# Fitting a helical minibinder to a mixed protein surface

This site poses a problem of mixed chemistry: its nonpolar side chains lie among amides, acids and backbone groups, so a binder must cover greasy surface without stranding polar atoms. The target is a pyridoxamine 5'-phosphate oxidase N-terminal domain-containing protein, and the binder has 63 residues in two helices. All structures and binding changes here are computed, with none confirmed by measurement.

Target sequence: MAELSVAGGSVVSMGFRAMDDDEIAEFLAQPVVAVLAVDDPGWSPHVTPVWFHHLPDENRFQVMTPAKSKKTRLHRTGTGELSLSIQTVDGATAKYVNMQGVARFLPLAPDLLNAMVEKYLPEEHRAEYLANPPEDSMFDITPRRITSAVID

Starting binder: MSEYERGIAQIEENLELPKAFLKELQAAGNEPTFQRIQREIMIRQLKIDIAGFEAFLERARRR

A model of the two together, with the target as the first chain:
Amino acid sequence: MAELSVAGGSVVSMGFRAMDDDEIAEFLAQPVVAVLAVDDPGWSPHVTPVWFHHLPDENRFQVMTPAKSKKTRLHRTGTGELSLSIQTVDGATAKYVNMQGVARFLPLAPDLLNAMVEKYLPEEHRAEYLANPPEDSMFDITPRRITSAVID
Amino acid sequence: MSEYERGIAQIEENLELPKAFLKELQAAGNEPTFQRIQREIMIRQLKIDIAGFEAFLERARRR
Repeated sequence: MAELSVAGGSVVSMGFRAMDDDEIAEFLAQPVVAVLAVDDPGWSPHVTPVWFHHLPDENRFQVMTPAKSKKTRLHRTGTGELSLSIQTVDGATAKYVNMQGVARFLPLAPDLLNAMVEKYLPEEHRAEYLANPPEDSMFDITPRRITSAVID
Repeated sequence: MSEYERGIAQIEENLELPKAFLKELQAAGNEPTFQRIQREIMIRQLKIDIAGFEAFLERARRR
């Protein structure tokens, strides 16, 4: 049960806290499937599962995206705003990060492809994947707001 | 509602999307080889995450 503590003059919400920047970077380095949300005028936002790369030193996120996907079309015809939601369980602890930001649609950077392979692909799939890489482009995302939680 | 309770509710709400994605990915068919590899890995990742979150929520409900 969550319980407030006033010892030492601080208020601590038991079982819930935000992450600091180092914790966020460590969390986002894990190979978790994220939810990408893009505005879909006249409807609720369009959501898809995505892999993502986080560049903490540059305060950026990157997502591979096929040029002819719905998320790409909606982004290119809209405001350029989008969101990522990342969550996972680590033992008895649940964690999430929510990011709202603005994306540029760019040709796929070789560094992003390599980062995705290293982060997400088991060793046995890497050669095949790199020999036949996707013809994706990328979103290069500047965050405007990041929120986080550690829940236990 | 406490921040803890709001966090739990947020996780419960969010979990329905991974379940929907899993169902959609498992139903997908004929694809280029590189898309098939990504899909298969995502299916494994989503199953692990869903199972982990369901266990976490079950424990949280007992508190």

Each variant is compared with the working design, the best so far.

## G7R/I41M/M42T

Binder G7 grazes target F16 and I151, I41 rests on target W51, L121 and P122, and M42 covers target V33, P49, V50 and W51. What is the net effect of G7R/I41M/M42T on binding?

A large predicted loss, with no reliable placement on the target. Threonine may be too short to replace M42, or arginine too bulky for position 7, but neither is tested alone.

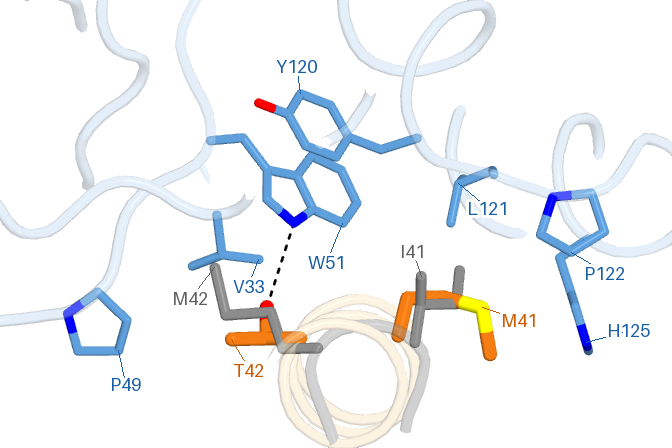
I41M/M42T near target V33, P49, W51 and L121, with old side chains gray, new ones orange and target residues blue. Only one of the repeated predictions is pictured each time, with dashes for its possible hydrogen bonds; only those that persist from model to model count as bonds in the text.

## I41Y/F56E/R59F

Besides I41, this variant replaces F56, which lies against target V89, A92, T93, A94 and I151, and R59, which hydrogen-bonds to the target's G91 backbone. What does it do to the interaction?

It loosens the predicted interaction greatly, leaving the binder's position uncertain. A carboxylate on the largely nonpolar patch under F56 is one plausible cause.

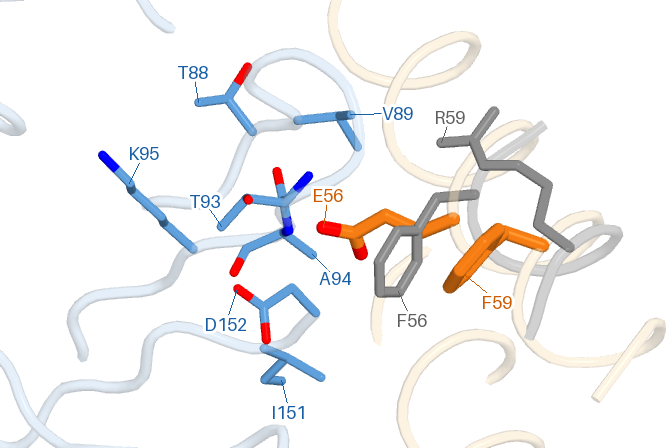
F56E/R59F laid onto the earlier design's pose, near target V89, A94 and I151.

## F21Y/Q38L/I41Q

Binder F21 sits on target V35, V47, T48 and P49, while Q38 and I41 both touch target W51. True or false: F21Y/Q38L/I41Q would favor binding.

False; it is predicted to disfavor binding strongly, and no dependable complex emerges. Adding polar groups at 21 and 41 may spoil nonpolar contacts.

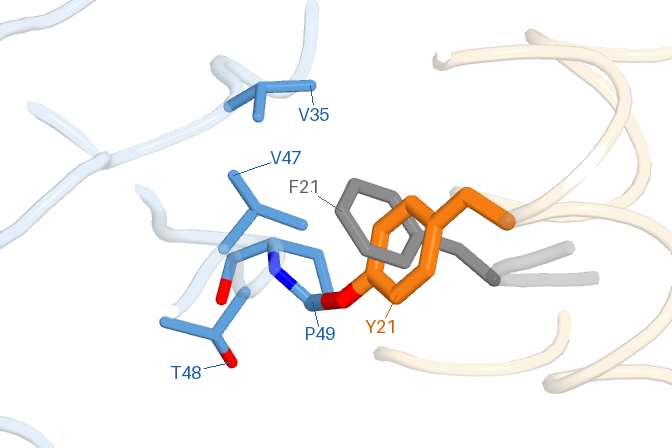
F21Y beside target V35, V47, T48 and P49.

## F34S

Binder F34 leans on target Y129 and P134. Is the F34S variant a poorer binder?

No, it is predicted to bind better and becomes the working design. Serine keeps both contacts, while binder T33 reaches target N132 and I41 reaches target H125. The smaller side chain probably lets helix 2 settle against the target.

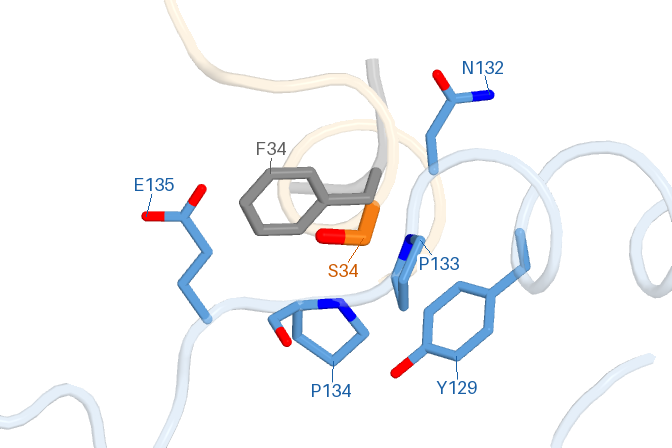
F34S beside target Y129, N132 and P134.

## Q35R

Binder Q35 has no lasting target contact. What is the net effect of Q35R?

Essentially none is predicted, so it is not kept. Arginine forms a salt bridge with target D136, but other contacts come and go, and shedding water from both charges may offset the attraction.

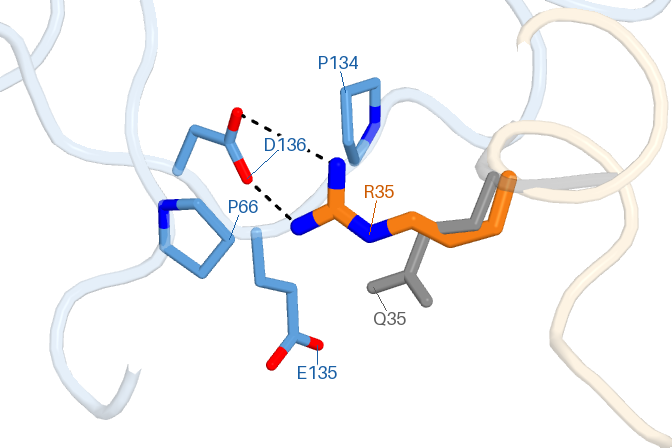
Q35R near target P66 and D136.

## G52A

Binder G52 only brushes target V89. What does G52A do to the interaction?

Nothing notable; the modelled interaction holds, and glycine stays. The added methyl group meets V89, while binder R59 loses target A92, perhaps cancelling a small benefit.

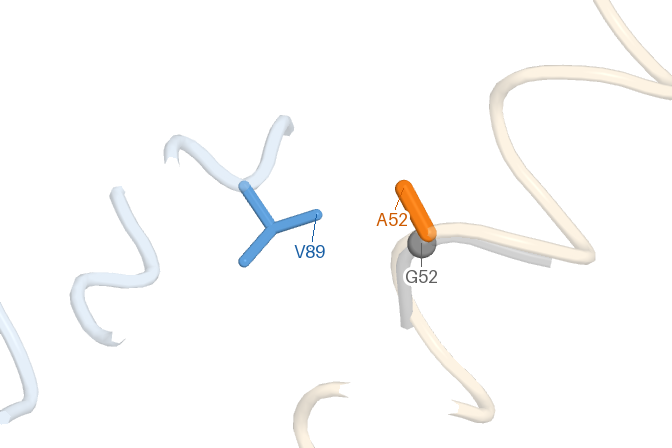
G52A beside target V89.

## Q38E

Binder Q38 rests against target W51. True or false: Q38E would favor binding.

False; predicted binding is about unchanged, and glutamine stays. Glutamate keeps W51 and hydrogen-bonds to target Y129, a bond that may only repay the cost of partly burying a charge.

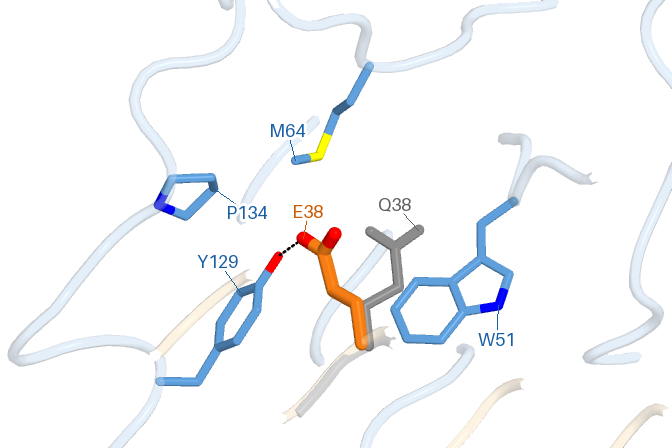
Q38E near target W51 and Y129.

## E3R/S34D/L46M/F56M

Binder E3 touches target F16, S34 touches target Y129 and P134, L46 meets target V33, and F56 covers the target's V89–A94 patch and I151. Does replacing all four make a poorer binder?

Yes, a far poorer one by prediction, with no trustworthy binding pose. Losing the ring at 56 could matter, as could placing an acid at 34 near the target's acidic loop.

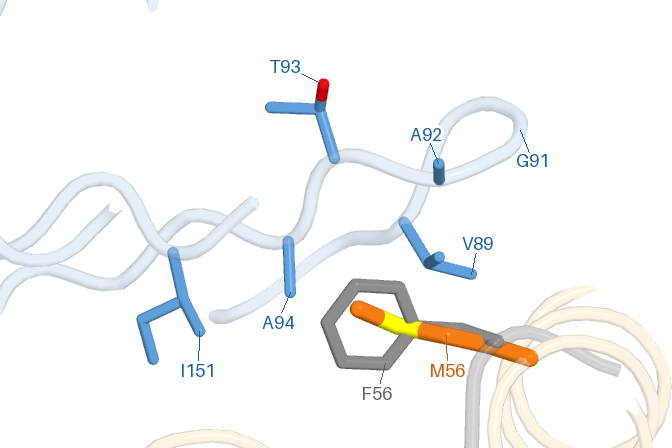
F56M near target V89, A94 and I151.

## E3L

Binder E3 lies against target F16. What is the net effect of E3L?

No net effect is predicted, and the replacement is dropped. Leucine touches the same ring, suggesting that this contact near the helix's start gains little from being greasier.

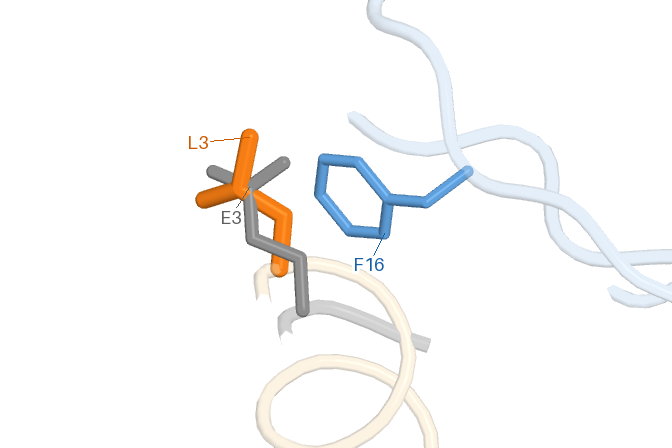
E3L beside target F16.

## Y4L

Binder Y4 contacts target G15 and I151. What does Y4L do to the interaction?

Little, in the prediction, so tyrosine stays. Leucine shifts to target M14 and F16, and binder F56 gains M14 while losing target A92 and T93. This looks like an even trade.

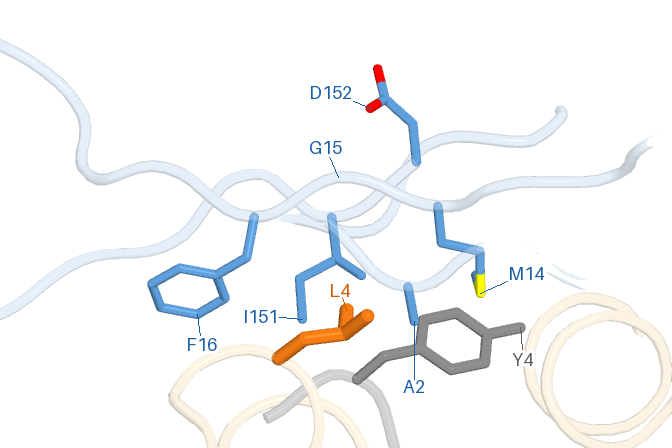
Y4L near target M14, G15, F16 and I151.

## F56R

The binder's F56 ring spans target V89, A92, T93, A94 and I151. True or false: F56R would favor binding.

False; it is predicted to disfavor binding. Arginine still touches V89 and A94 and hydrogen-bonds to the A92 and I151 backbones, but binder E3 and Y4 lose their contacts. The new bonds apparently cannot replace a broad nonpolar ring.

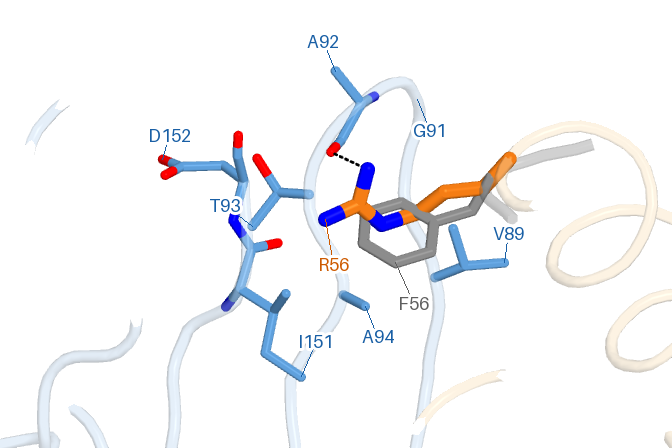
F56R near target V89, A92, A94 and I151.

## E3D/I8V/Q35R/F53K

Binder E3 touches target F16, I8 touches target I151, Q35 has no steady partner, and F53 lies over target Q87, T88 and V89. Is this variant a poorer binder?

No, it is predicted to bind better, and all four replacements carry forward. D3 hydrogen-bonds to target S13, V8 barely reaches I151, and R35 pairs with target D136. K53 hydrogen-bonds to Q87 while keeping V89, which may suit this partly polar spot. Q35R alone was neutral, and no single replacement can be credited.

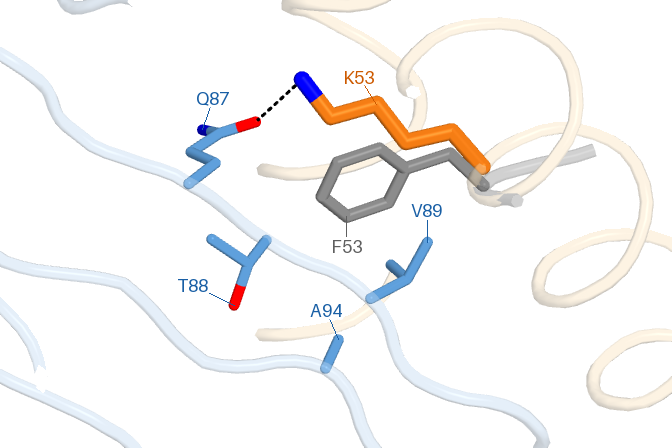
F53K near target Q87, T88 and V89.

## Q10N/P18N/K19Q

Binder Q10 touches and hydrogen-bonds to target Y96, while P18 and K19 have no steady partners. What is the net effect of Q10N/P18N/K19Q?

A predicted net gain, making this the working design. N10 stays against Y96 and hydrogen-bonds to target Q87 through both side chain and backbone. N18 grazes target V35, and Q19 remains free. The new bonds may help, as may removing a proline from helix 1.

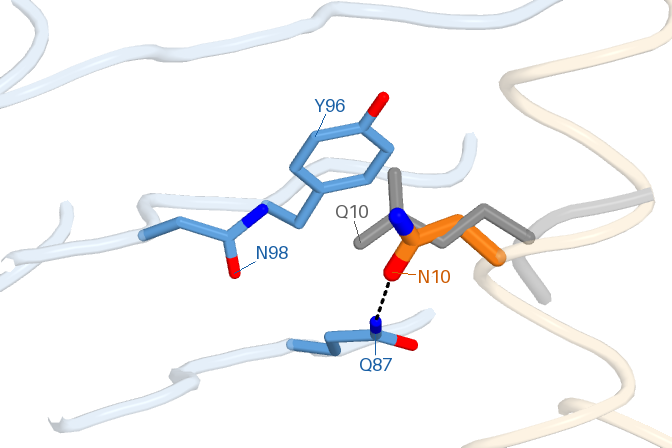
Q10N near target Q87, Y96 and N98.

## N14L/R35E/K53V

Binder N14 touches target Q87, R35 touches target P66 and pairs with D136, and K53 rests on target V89. What does N14L/R35E/K53V do to the interaction?

It loosens the predicted interaction. L14 reaches target V35, S85 and Q87, and V53 keeps V89, but E35 loses both partners and binder N10 loses its backbone bond to Q87. Repulsion between E35 and D136 may contribute.

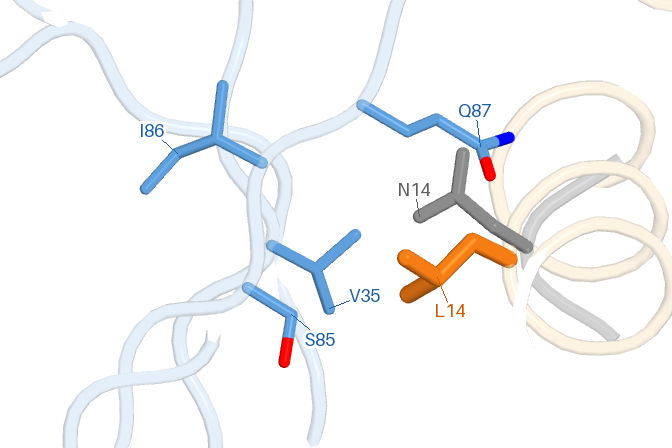
N14L near target V35, S85 and Q87.

## Q45Y

Binder Q45 touches target V33 and hydrogen-bonds to target W51 and the P31 backbone. True or false: Q45Y would favor binding.

False; predicted binding is about the same, and glutamine stays. Tyrosine gives up those bonds but lies against target V32 and V33, which seems to compensate.

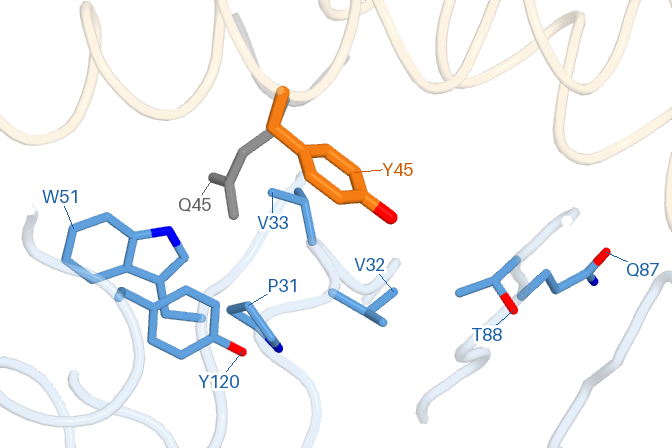
Q45Y near target P31, V32, V33 and W51.

## E5D/S34F/R35E

Binder E5 has no steady partner. S34 nestles against target Y129, P133 and P134 and bonds to the N132 backbone, while R35 engages target P66 and D136. Is E5D/S34F/R35E a poorer binder?

Yes, it is predicted to be poorer. D5 stays free, F34 leaves the loop for target P49, and E35 barely reaches P134. This fits the earlier preference for serine, though the charge reversal may share the blame.

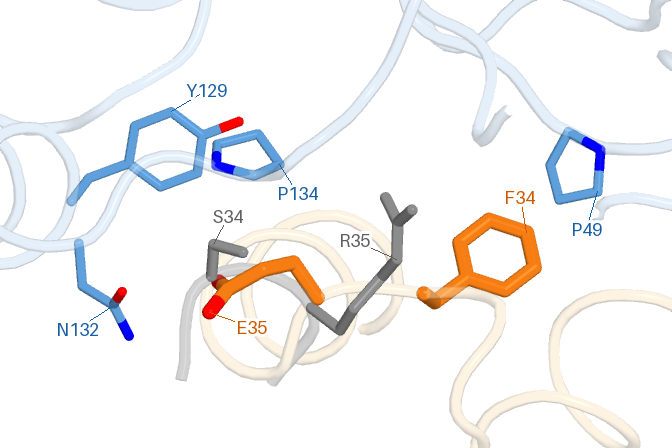
S34F/R35E near target P49, Y129 and P134, with the old binder laid onto the new pose.

## Y4F/Q38M/L46Y

Binder Y4 touches target G15 and I151, Q38 touches target W51, and L46 touches target V33. What is the net effect of Y4F/Q38M/L46Y?

No net effect is predicted, so none is kept. Each new residue retains the old partners, and Y46 adds target P49, although binder N10 and S34 each lose a hydrogen bond. These positions seem tolerant.

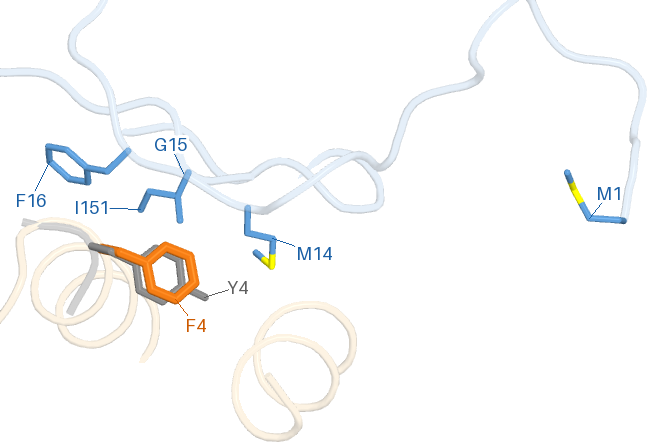
Y4F near target G15 and I151.

## N10Y/F21M/K53V/R63L

Binder N10 bonds to target Q87 and touches Y96, F21 covers target V35, V47, T48 and P49, K53 touches target V89, and R63 bonds to the target's D152 backbone. What does replacing all four do to the interaction?

It loosens the predicted interaction. Y10 trades Q87 for bonds to target S85 and N98, M21 loses V47, V53 keeps V89, and L63 moves to target M14. Binder R36 also loses its salt bridge with target E128. The contacts do not single out a cause.

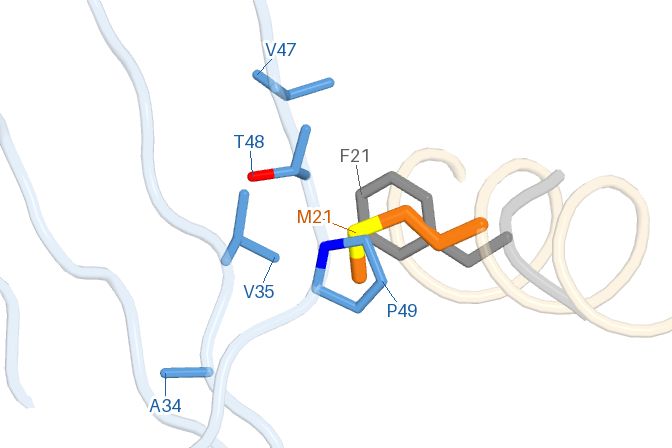
F21M near target V35, V47, T48 and P49.

## What this target wants

The best design combines F34S, E3D/I8V/Q35R/F53K and Q10N/P18N/K19Q, and is predicted to bind far better than the start, with a confidently modelled interface.

Final binder: MSDYERGVANIEENLELNQAFLKELQAAGNEPTSRRIQREIMIRQLKIDIAGKEAFLERARRR

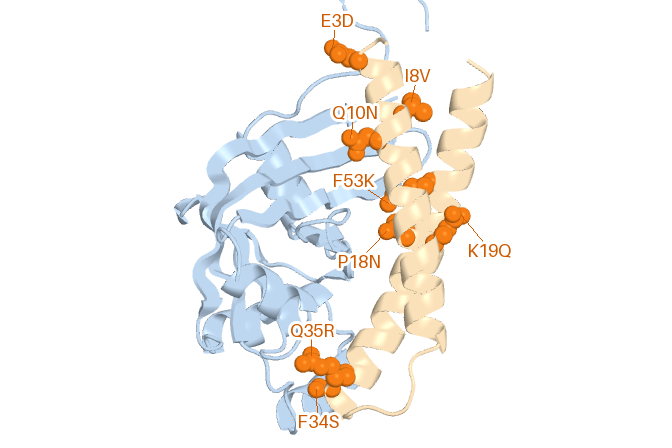
The final complex, target pale blue and binder pale orange, with side chains that differ from the start as orange spheres.

The predictions favor a nonpolar center, with binder F21 on target V35 and V47–P49, and I41 and M42 around target W51, though these three were only replaced in combinations. Binder position 56 favors phenylalanine over target V89, A94 and I151, and position 34 favors small serine against target Y129 and P134.

Around these, the favored design uses polar side chains: N10 bonded to target Q87, R35 and R36 paired with target D136 and E128, and K53 beside target V89. Binder positions 3, 4, 38, 45, 46 and 52 tolerate the alternatives seen in neutral variants.

The predictions argue against a charge at 56 or a bulky ring at 34 and, less certainly, against replacing I41, putting an acid at 35 or putting valine at 53. An extra hydrogen bond or salt bridge alone does not guarantee better predicted binding.